Interviewer: A tryptophan on a strand stands out in this site on a PadR family transcriptional regulator. We start from a helical, 75-residue minibinder.

The target is: MAEPKMTRTTLDVLSVLVKQDQELYGLKIAQATGVLTGTIYPILARLEKAGWVTSEWESGEEPDSRGPRRRFYRLTPNGLQRAQSALQRAASRQAAAPGRPGAAGPSIGFGA

The starting binder is: PTEDERILSEWAALGAAIMEVKDHNLVVQMVFDFALDLKMRGKDEVLRPFFRHMQRNISDPGLLERVRRLERRFA

Structure prediction before any mutation:
């Protein structure tokens, strides 16, 4: 199983999944990260293929006029361990990096 | 590239991702979520071009009808 690439946006998605104790759907993750769902869905697909994330359809409900059923995403037990390690490694790299950006507020970055 | 060109590139990337998805229910959710996200961010002016782009790239008649139904909800 190849590990997914740890882009900044992927780390942001993982951070949301680790912090939330409940199943999340793509739009919720997009809103929490500030990134459009066009970027979120490919990330979730890669994480699921790598076994870090699992998903299932909302139970008992058929599509109706309110919109389609939600696909809920959550970390697998293995994915949780790996996500926490990836986030810890990213935090360690930032603490060691010269020229830490500390004067500006949070930047809204487009993840590539 | 202009901001409009970047937005069009973003949903073109979504369209490419959709072509790899076999579950039409997931495709409908992906289209719905992207449209809703744009509307909630105040990007109403891009909804019509987005839906037209998706409709041009969908050949399955059933899926196309579902996407057209979604568009009417955002009109």
């Amino acid at each position: 199983m190849a590990e997914p690439k740890m882009t900044r946006t992927t780390l942001d998605v993982l951070s949301v999944l680790v912090k939330q104790d409940q199943e999340l759907y793509g739009l919720k993750i997009a809103q929490a990260t500030g990134v459009l769902t066009g970027t979120i869905y490919p990330i979730l697909a890669r994480l699921e293929k790598a076994g870090w994330v699992t998903s299932e359809w909302e139970s008992g409900e058929e599509p109706d006029s309110r919109g389609p059923r939600r696909r809920f995403y959550r970390l697998t037990p293995n994915g949780l361990q790996r996500a926490q390690s990836a986030l810890q490694r990213a935090a360690s790299r930032q603490a060691a990096a010269p020229g830490r950006p500390g004067a500006a507020g949070p930047s809204i970055g487009f993840g590539a | 590239p202009t901001e409009d060109e970047r937005i069009l590139s973003e949903w073109a990337a979504l369209g490419a991702a959709i072509m790899e998805v076999k579950d039409h229910n997931l495709v409908v959710q992906m289209v719905f979520d992207f449209a809703l996200d744009l509307k909630m961010r105040g990007k109403d002016e891009v909804l019509r071009p987005f839906f037209r782009h998706m409709q041009r790239n969908i050949s399955d008649p059933g899926l196309l009808e579902r996407v057209r139904r979604l568009e009417r909800r955002f009109a």

Designer: Every structure and effect here is computed, and none is measured. Each mutant is compared with the reference, the best design so far.

Interviewer: Gain, loss or no change from R73D?

Designer: No predicted change. R73, on binder helix 4, touches target S65 and hydrogen-bonds to its backbone. Aspartate makes no lasting contact, so that link seems dispensable. We keep R73.

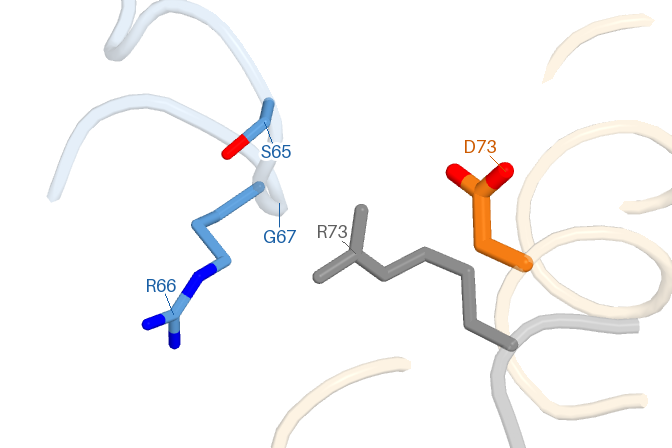
R73D, with the old side chain gray, the new one orange, and target S65, R66 and G67 blue. These views use one predicted model apiece and draw its polar contacts as dashes; the text follows the consensus of the predictions, so the two can differ.

Interviewer: Is D37I a gain-of-affinity mutation?

Designer: No, predicted affinity is about the same, and the reference stays. On binder helix 2, D37 rests against target L27 and L36. Isoleucine also reaches target T37, but binder R41 loses contact with L36. Extra hydrophobic surface brings no evident benefit.

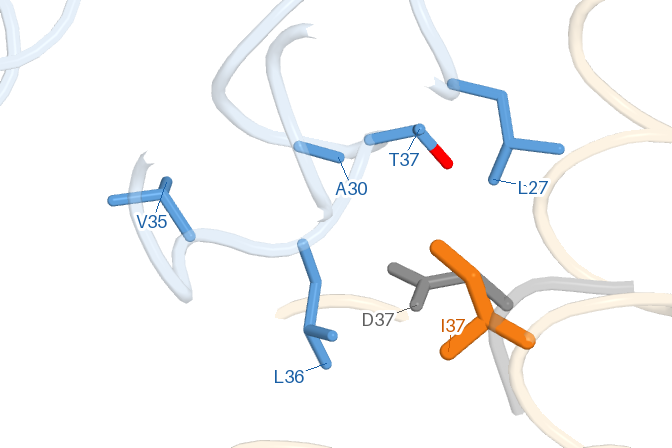
D37I beside target L27, L36 and T37.

Interviewer: Tell me plainly whether D33I helps or harms binding.

Designer: It harms predicted binding, so we keep D33. This helix 2 aspartate touches target L27, hydrogen-bonds to Y41 and forms a salt bridge with R70. Isoleucine cannot make those polar bonds, but the mutant has no reliable placement, leaving the cause uncertain.

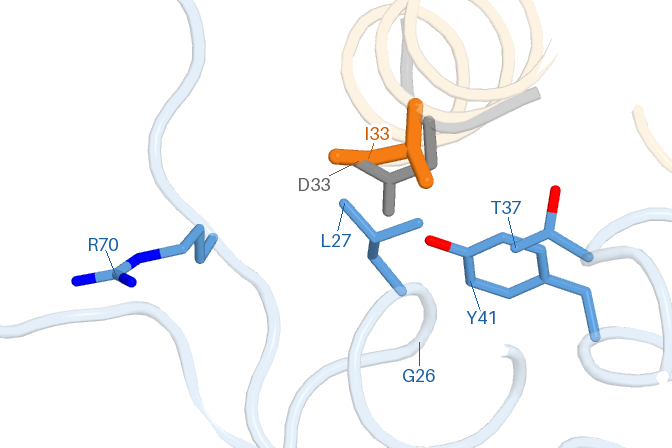
D33I beside target L27, Y41 and R70.

Interviewer: Which direction does binding move with D37E?

Designer: Sharply upward in the prediction, and this becomes the reference. Glutamate keeps the contacts with target L27 and L36, adding packing against target T37 and hydrogen bonds to its backbone and side chain. The extra methylene probably brings the carboxylate within reach. Binder F34 now touches target L36, and binder E10 bonds to that residue's backbone.

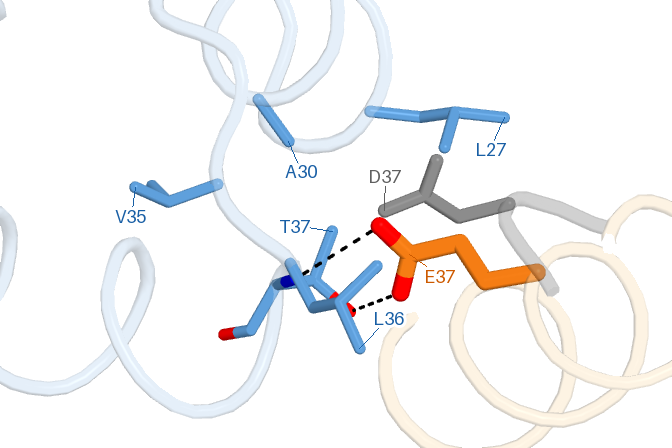
D37E beside target L27, L36 and T37.

Interviewer: What is the expected binding outcome of F34L?

Designer: Probably much weaker binding, so F34 stays. Both side chains reach from helix 2 to target L36. Binder E10 loses its bond to the L36 backbone, while binder L14 and D33 gain contacts. The ring may fill the space better, though the contacts don't explain so large a drop.

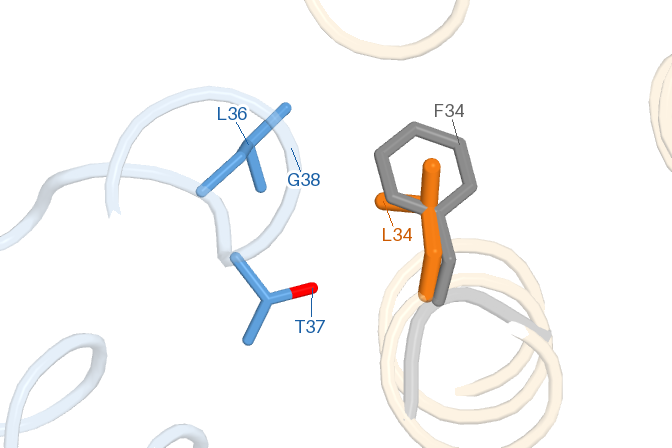
F34L beside target L36, T37 and G38.

Interviewer: Gain, loss or no change from M40L?

Designer: No change is predicted, and we keep M40. This helix 2 methionine only grazes target Q31, and leucine finds no regular partner, suggesting a peripheral position.

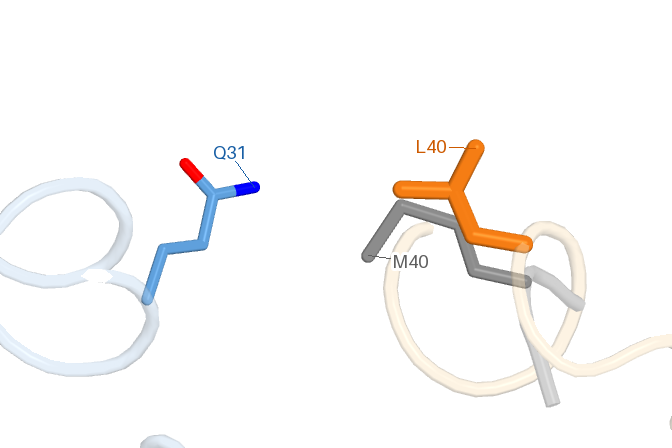
M40L beside target Q31.

Interviewer: Does R41D raise affinity?

Designer: No, it greatly reduces predicted affinity, so R41 stays. The helix 2 arginine lies against target L36. Aspartate loses that contact, and binder E10's bond to the L36 backbone goes too. Aspartate may be too short, and its charge may repel binder E37, a turn away.

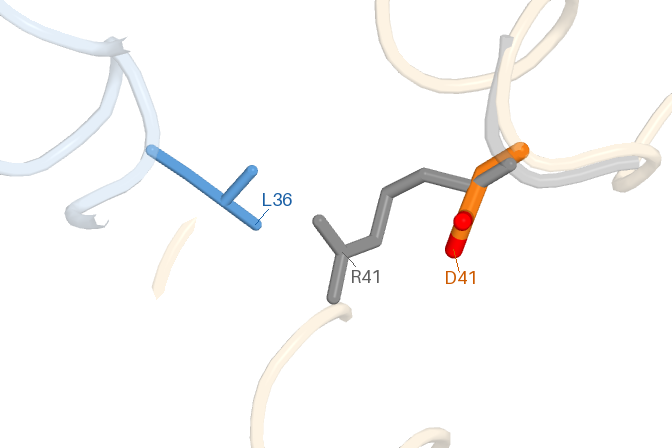
R41D beside target L36.

Interviewer: Does D23I help or harm?

Designer: It harms modelled binding and is set aside. From a binder loop, D23 touches and hydrogen-bonds to target W57 and pairs with the charge of target R71. Isoleucine retains only the packing against W57, so the polar interactions seem to matter.

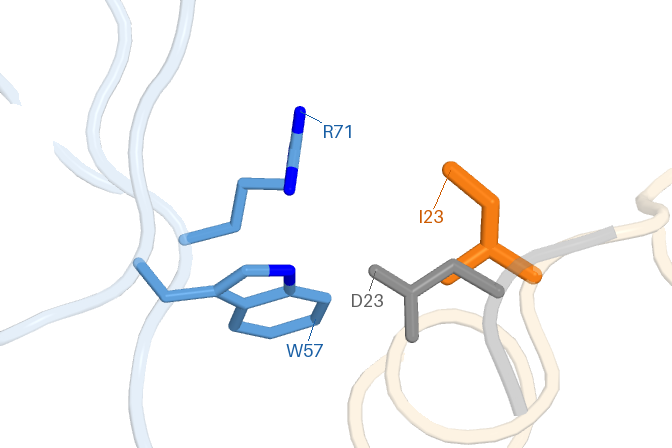
D23I beside target W57 and R71.

Interviewer: Which way does binding move with D33V?

Designer: Nowhere; the prediction stays flat and the reference stands. Valine keeps contact with target L27, adds target T37 and gives up the hydrogen bond to Y41. Binder Q29 trades target R70 and R71 for W57 and P68. The new packing may offset the lost bonds.

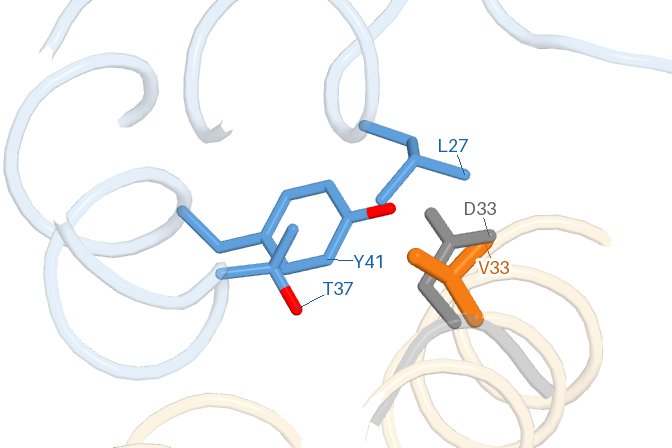
D33V beside target L27, T37 and Y41.

Interviewer: What outcome is expected from Q29F?

Designer: Probably greatly diminished binding, so we keep Q29. On helix 2, it touches target R70 and hydrogen-bonds to Y41 and the R71 backbone. Phenylalanine is bulkier and cannot form those bonds. Either could matter, but the mutant's position on the target is too uncertain to tell.

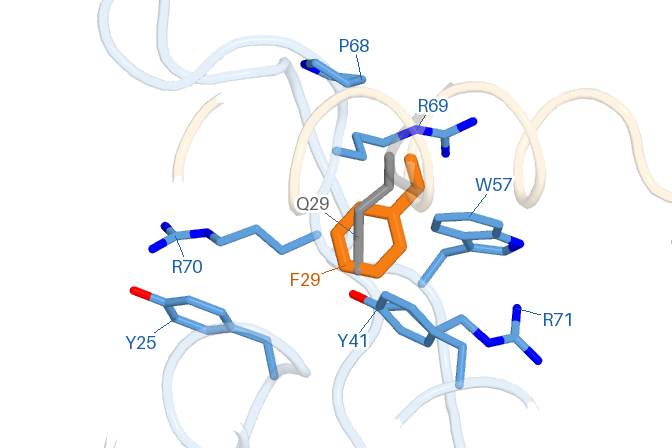
Q29F beside target Y41, R70 and R71.

Interviewer: Gain, loss or no change from F34R?

Designer: A large predicted loss, and F34 stays. The ring leans on target L36, whereas arginine yields no dependable arrangement of the complex. Together with F34L, this suggests that both hydrophobicity and shape count here.

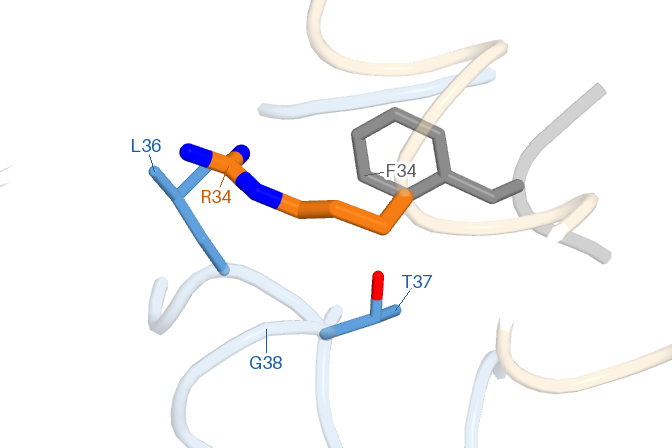
F34R beside target L36, T37 and G38.

Interviewer: Is E10S a gain-of-affinity mutation?

Designer: Yes, predicted affinity improves, making this the reference. On helix 1, serine preserves glutamate's packing against target L36 and G38, and its hydrogen bonds to the G38 and T39 backbones and the T39 side chain. It gives up the L36 backbone bond and the T39 packing. Binder I7, D33 and F34 gain contacts with target L36, T37 and G38, respectively. A smaller polar residue may let the helices settle closer.

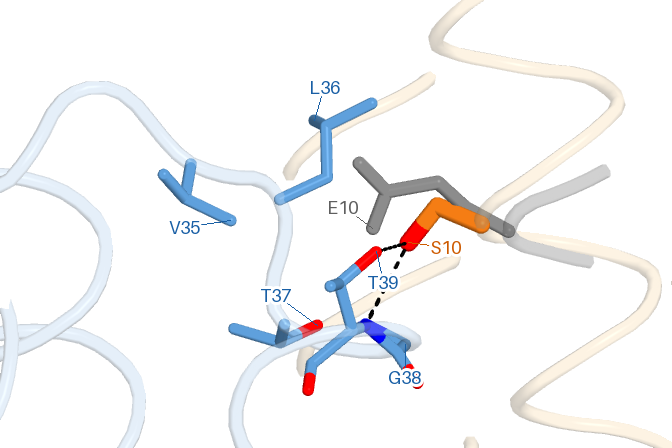
E10S beside target L36, G38 and T39.

Interviewer: Tell me plainly whether E37V helps or harms.

Designer: It harms computed binding, so E37 stays. Valine only brushes target L36 and T37, without glutamate's hydrogen bonds, and binder F34 and R41 both lose L36. New contacts between binder R73 and target R66 apparently don't compensate.

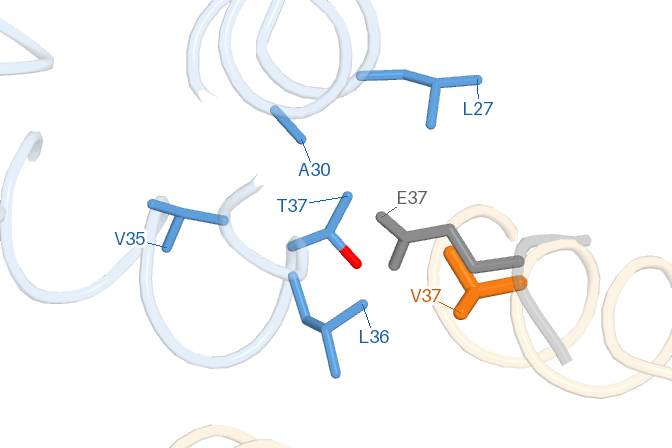
E37V beside target L27, L36 and T37.

Interviewer: Which direction does binding move with E37T?

Designer: Downward in the prediction, and the reference holds. Threonine is polar but seems too short to replace glutamate's bonds, merely skimming target L27, L36 and T37. Binder A17 also loses target P42, and binder F34 loses L36.

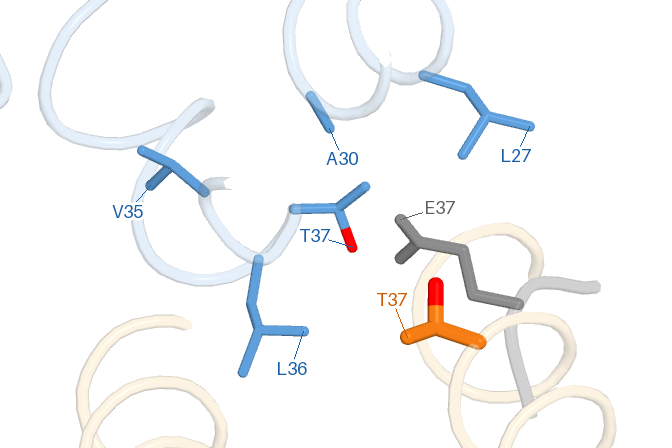
E37T beside target L27, L36 and T37.

Interviewer: What is the expected outcome of D33S?

Designer: Probably unchanged binding, so we keep D33. Serine still touches target T37 and hydrogen-bonds to Y41, though it no longer packs against that ring. Binder Q29 gains some packing, while D23 and F34 lose some. As with valine, the charge looks unnecessary. Why isoleucine fares worse is unclear, but its comparison is with the starting design, which lacks E37.

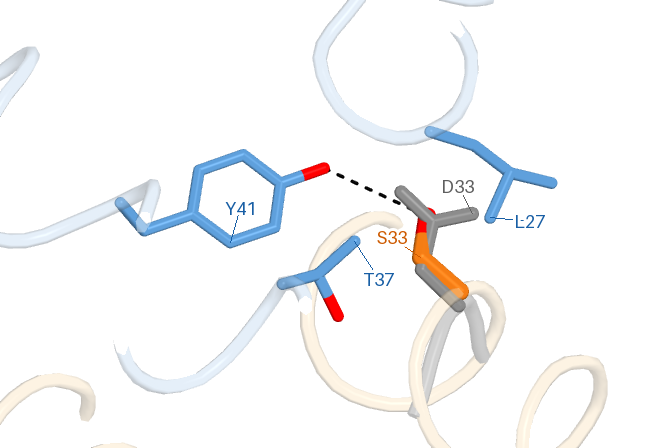
D33S beside target L27, T37 and Y41.

Interviewer: Gain, loss or no change from E37I?

Designer: A large predicted loss, so E37 stays. Isoleucine touches target L27, L36 and T37 as glutamate does, but without the hydrogen bonds. Binder S10 loses its packing against target G38 and its bond to the T39 side chain, and binder F34 loses L36. Packing alone seems insufficient, which fits isoleucine merely matching aspartate here.

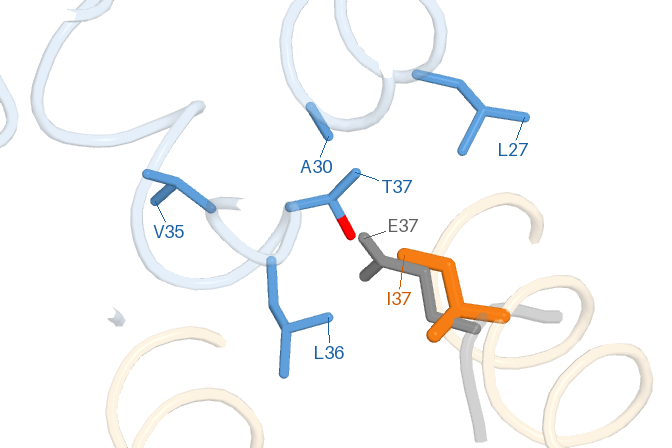
E37I beside target L27, L36 and T37.

Interviewer: Which design ranks highest overall?

Designer: D37E+E10S, with a confidently modelled interface and far better predicted binding than the start. Its sequence is: PTEDERILSSWAALGAAIMEVKDHNLVVQMVFDFALELKMRGKDEVLRPFFRHMQRNISDPGLLERVRRLERRFA

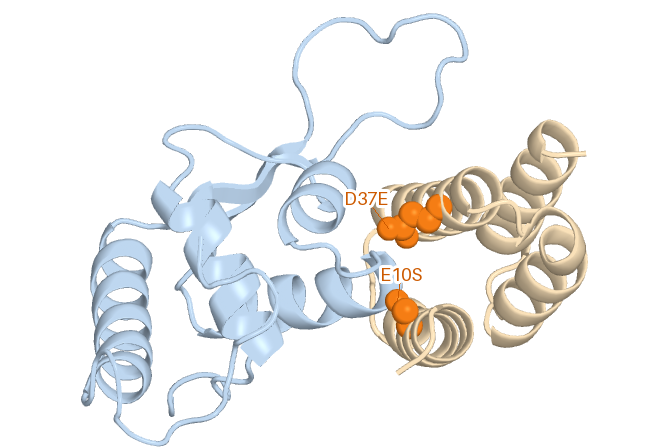
The final complex, with the target pale blue, the binder pale orange and the D37E+E10S side chains as orange spheres.

Interviewer: What does this target want from a binder?

Designer: The predictions favor hydrogen bonds to the target stretch from T37 to T39, with packing around neighboring L36. On the binder, that means glutamate at 37 for reach and bonding, a small polar serine at 10, phenylalanine at 34 and a long arginine at 41. Toward target W57 and R70, they favor keeping the binder's polar D23 and Q29.

Binder positions 40 and 73 tolerate the mutations tried, and 33 accepts serine or valine with E37 present. The predictions argue against short or hydrophobic residues at 37, leucine or arginine at 34, aspartate at 41, phenylalanine at 29, and isoleucine at 23 or 33.